How can a small helical binder cover a surface that mixes oily side chains with charges of both signs? The site on this target, a DUF1311 domain-containing protein from Undibacterium, spans helices and a loop bearing phenylalanines, so a partner must bury nonpolar groups without stranding polar ones.

Target sequence: MNKTYQWHGVNTVLVLLALSTGFICQSLQAQEDKIELAVLQKKIAELDVRFATTSIQTGVQAELALNESEIGQEQLRLWYLQAENDCYDKFFVTSCINDSKLLRRKLFAVLQRISVEAKAFQRKEHIDQIDADLQIKNTPVAQ

Starting minibinder, 67 residues: LLQIIIIIIIIAAMKAPLKQRYRRIIQKIEQGDASEDEIEQEEQQLEQEQQQLEQLEQQLEELLEEE

All structures and outcomes here are computed rather than measured, each effect reflecting how a predicted interface is rated. Each candidate carries substitutions in the binder and is compared with the parent, the best design so far.

## Candidate 1

What happens with Glu36 to Lys and Leu60 to Val?

Result: The pair is predicted to be very harmful. In the binder's second helix, Glu36 forms a salt bridge with target Arg77, and Leu60 rests against target Phe91. Lysine replaces attraction with like charge, while the shorter valine loses hold of the ring. Either loss could be responsible.

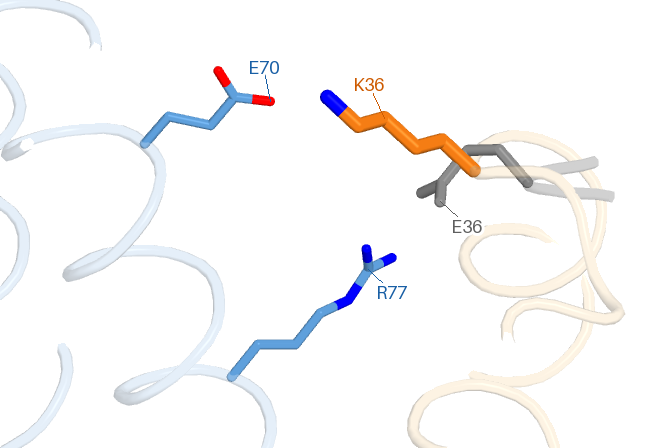
Glu36 to Lys near target Glu70 and Arg77, with the old side chain gray, the new one orange and target residues blue. Throughout, dashed lines are the polar contacts of just the one model drawn; the discussion ignores those that don't recur across predictions.

## Candidate 2

How do Glu36 to Asp and Leu53 to Arg fare?

Result: This candidate scores below the parent. Aspartate keeps the charge but loses the bridge to target Arg77, probably for lack of reach. Binder Arg53 retains leucine's packing against target Tyr88 and Val93 and adds hydrogen bonds to Tyr88 and Thr94, yet these do not rescue the pair.

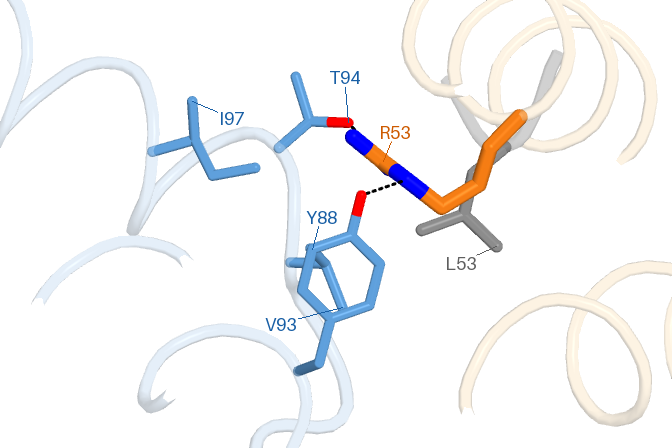
Leu53 to Arg among target Tyr88, Val93, Thr94 and Ile97.

## Candidate 3

What does Glu47 to Tyr do?

Result: It scores level with the parent and is set aside. Either side chain at this second-helix position only grazes target Lys101, so the ring apparently finds little to grip.

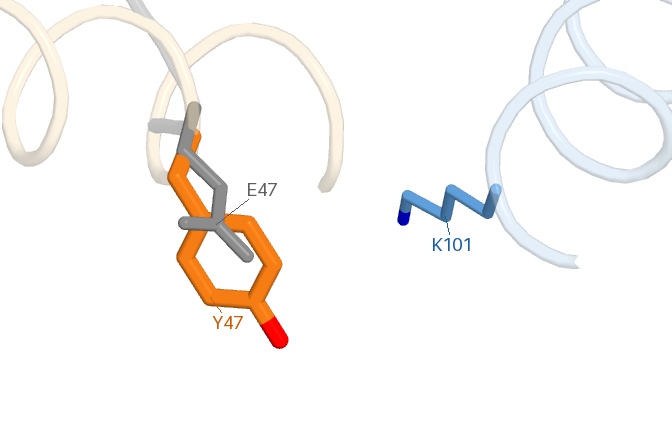
Glu47 to Tyr beside target Lys101.

## Candidate 4

How does Tyr22 to Leu, in the first helix, compare?

Result: It is predicted to be harmless, but brings no gain and is not kept. Leucine gives up tyrosine's hydrogen bond to target Glu84 while still touching target Leu81, Glu84, Asn85 and Tyr88. Packing seems to matter more here than the hydroxyl.

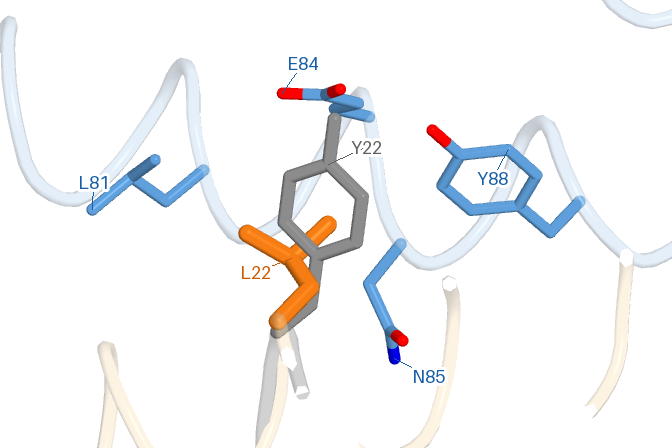
Tyr22 to Leu with target Leu81, Glu84, Asn85 and Tyr88, the old binder overlaid on the new pose.

## Candidate 5

What follows from Ile26 to Leu with Glu57 to Trp?

Result: This is expected to be a much weaker binder. In the parent, Ile26 touches target Leu81 and Gln82. Binder Glu57 lies against target Phe92 and Val93 and hydrogen-bonds to the Val93 and Thr94 backbone and the Thr94 side chain. Tryptophan cannot accept such bonds, but the candidate cannot be placed reliably, so its contacts are unknown.

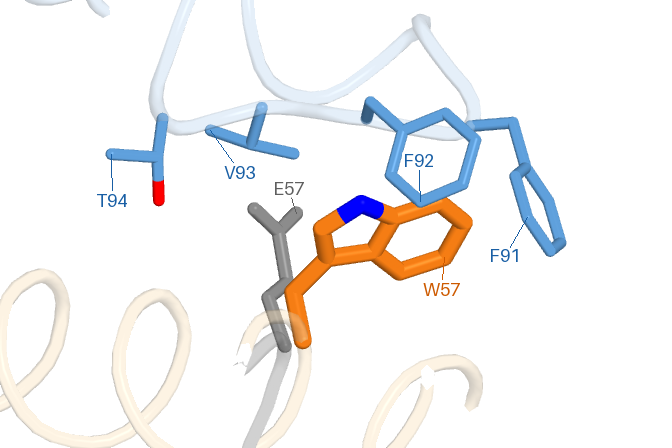
Glu57 to Trp, overlaid on the parent's pose, with target Phe91, Phe92, Val93 and Thr94.

## Candidate 6

What about Glu36 to Tyr with Glu57 to Thr?

Result: The calculation strongly disfavors them, and finds no trustworthy binding arrangement. The carboxylates that meet target Arg77 at one end of the site and Val93 and Thr94 at the other disappear together, so their shares cannot be separated.

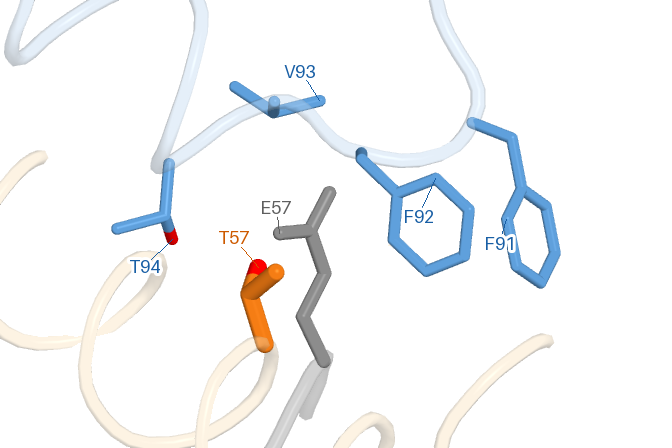
Glu57 to Thr near target Phe91, Phe92, Val93 and Thr94.

## Candidate 7

What is the effect of Glu43 to Leu?

Result: It is computed to be neutral, and the parent stays. A salt bridge from the second helix to target Arg77 gives way to a glancing contact with target Leu81. That bridge may be dispensable because binder Glu36 remains available to the same arginine.

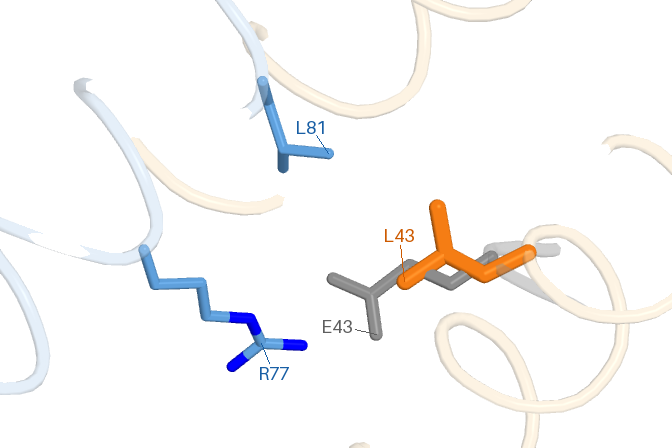
Glu43 to Leu beside target Arg77 and Leu81.

## Candidate 8

How does the binder respond to Lys19 to Leu and Ile29 to Met?

Result: It scores far below the parent, with no dependable placement on the target. In the parent's first helix, Lys19 hydrogen-bonds to target Asn85 and pairs with target Asp89, while Ile29 touches target Leu78. Leucine cannot serve those polar partners, a plausible cause, although methionine may contribute.

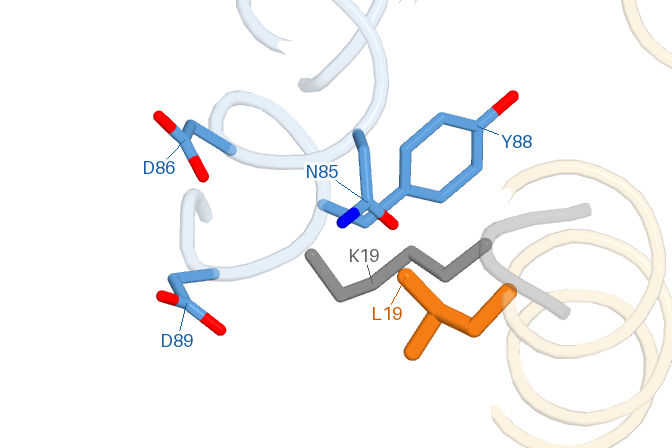
Lys19 to Leu with target Asn85, Asp86, Tyr88 and Asp89.

## Candidate 9

What does Glu57 to Val do alone?

Result: It is computed to be highly unfavorable, and the binder's position becomes uncertain. Short, nonpolar valine cannot reproduce glutamate's hydrogen bonds to target Val93 and Thr94. Losing Glu57 might therefore also suffice to explain candidates 5 and 6.

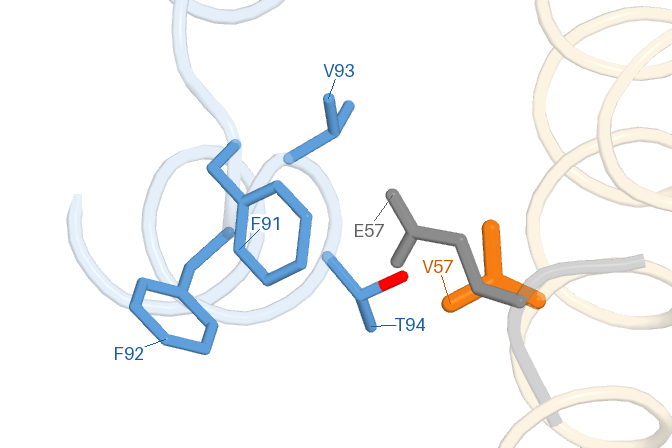
Glu57 to Val near target Phe91, Phe92, Val93 and Thr94.

## Candidate 10

How does Leu18 to Ile fare?

Result: It is predicted to be helpful, and this candidate becomes the parent. Both isomers lean from the first helix against target Tyr88, and elsewhere binder Ile29 gains contact with target Arg77. Branching closer to the backbone may adjust how the helix sits, though the local contacts do not explain the gain.

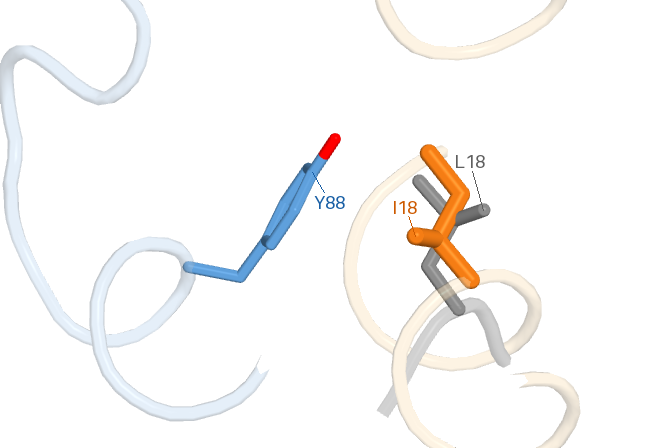
Leu18 to Ile beside target Tyr88.

## Candidate 11

What does Tyr22 to Leu do with Ile18 in place?

Result: It scores about the same as the parent, so tyrosine stays. Leucine again keeps the packing without the hydrogen bond to target Glu84. Binder Leu46 now touches that glutamate, while binder Lys19 loses its bond to the side chain of target Asn85.

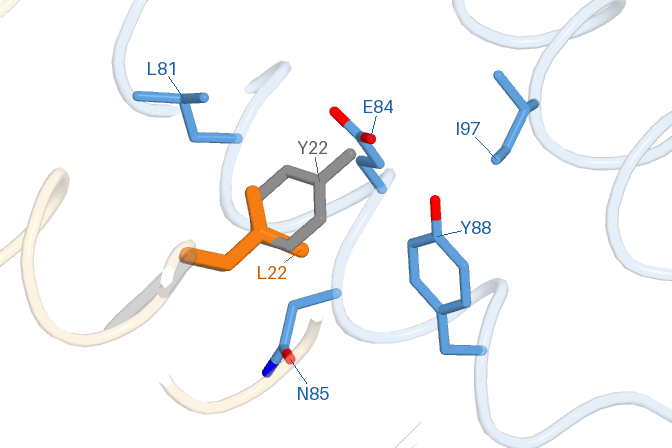
Tyr22 to Leu among target Leu81, Glu84, Asn85, Tyr88 and Ile97.

## Candidate 12

What comes of Lys19 to Gln with Glu30 to Lys?

Result: This is expected to be a stronger binder, and both substitutions carry forward. Binder Glu30 sits near the like charge of target Asp33; lysine instead forms a salt bridge with it and bonds to its backbone, still touching target Leu78. Binder Gln19 keeps the bond to the backbone of target Asn85 and trades the salt bridge with Asp89 for a hydrogen bond. Turning repulsion into attraction is a plausible explanation, but neither substitution is tested alone.

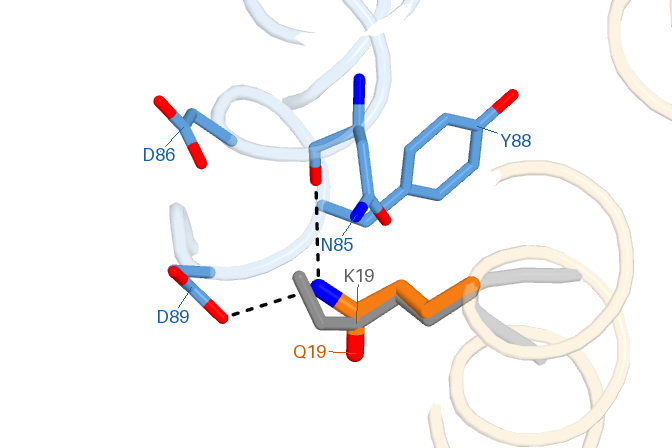
Lys19 to Gln with target Asn85, Asp86, Tyr88 and Asp89.

## Candidate 13

How does Tyr22 to Met compare?

Result: It is strongly disfavored by the calculation. Methionine loses both the hydrogen bond to target Glu84 and the contact with target Leu81. Leucine, tolerated in earlier parents, lacks the bond but keeps that contact, which suggests that the lost packing matters.

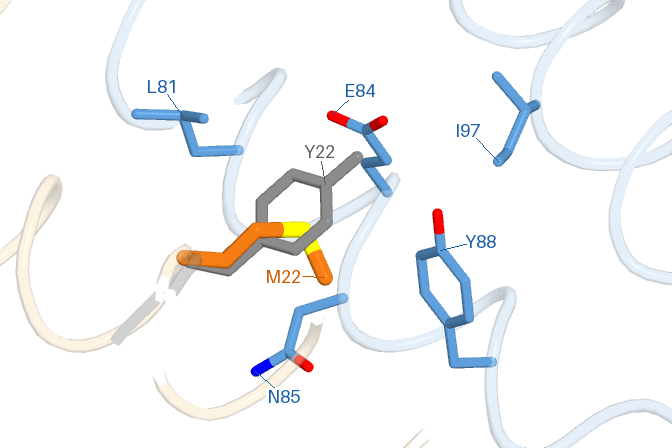
Tyr22 to Met among target Leu81, Glu84, Asn85, Tyr88 and Ile97.

## Candidate 14

What happens with Ala12 to Glu and Pro17 to Val?

Result: Together they are predicted to be very harmful. Neither position holds a lasting contact with the target before or after. Nearby binder Lys15, however, lets go of target Tyr88 and the backbone of Lys90, so the cause may be an indirect change in the first helix's shape.

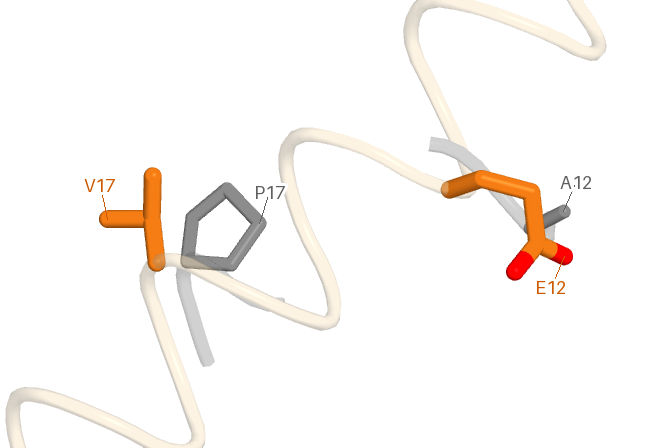
Ala12 to Glu and Pro17 to Val, with no target residue close enough to draw.

## Candidate 15

What is the effect of Gln50 to Ile?

Result: The substitution is computed to be unfavorable. From the second helix, glutamine hydrogen-bonds to target Glu84 and Lys101, whereas isoleucine nestles against target Ile97. Binder Gln19 also loses its bond to target Asp89. Added packing, here and elsewhere, apparently fails to repay the polar losses.

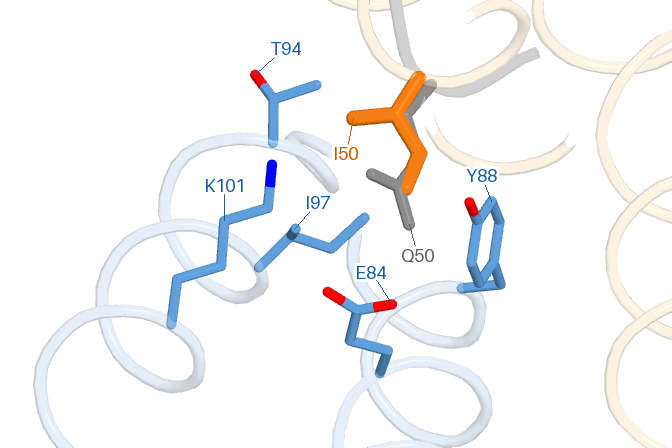
Gln50 to Ile with target Glu84, Tyr88, Thr94, Ile97 and Lys101.

## Candidate 16

How do Tyr22 to Leu and Ala34 to Gly fare together?

Result: The pair scores below the parent. Leucine again keeps the packing without the bond to target Glu84, and binder Gln50 loses its bond to target Lys101. Position 34, in the binder's loop, has no stable target contact either way. Glycine may loosen that loop, or leucine may suit this parent less well.

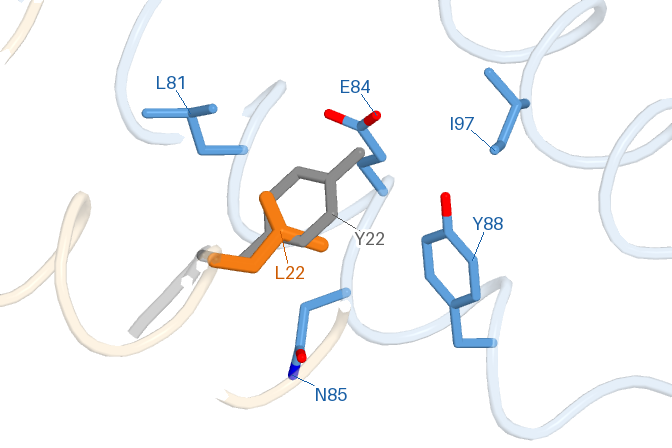
Tyr22 to Leu near target Leu81, Glu84, Asn85, Tyr88 and Ile97.

## What does this target want from a binder?

The best design is candidate 12, carrying Leu18 to Ile, Lys19 to Gln and Glu30 to Lys. It scores far above the start, and its interface is predicted with confidence.

Final sequence: LLQIIIIIIIIAAMKAPIQQRYRRIIQKIKQGDASEDEIEQEEQQLEQEQQQLEQLEQQLEELLEEE

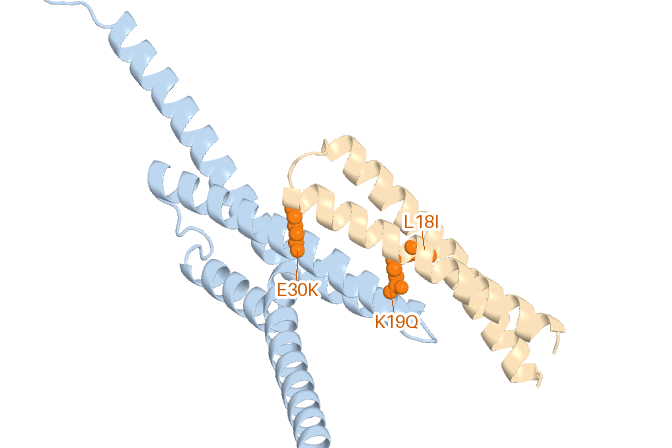
The final complex, with the target pale blue, the binder pale orange and side chains that differ from the start as orange spheres.

On the binder's second helix, the predictions most clearly favor Glu57, which accepts hydrogen bonds from target Val93 and Thr94. They also favor polar Gln50 between target Glu84 and Lys101. Evidence from paired substitutions supports a long acidic side chain at 36 for target Arg77, and leucines at 53 and 60 against the target's aromatic rings.

On the first helix, they favor isoleucine at 18 against target Tyr88, a side chain at 22 that covers target Leu81, with tyrosine the safest, and the combination of a hydrogen-bonding glutamine at 19 with a positive charge at 30 facing target Asp33.

Binder positions 43 and 47 tolerate the substitutions tried. The predictions argue against nonpolar replacements at 50 and 57, and possibly 19, against methionine at 22, and against assuming that Ala12 and Pro17 are free to change because they lie outside the interface.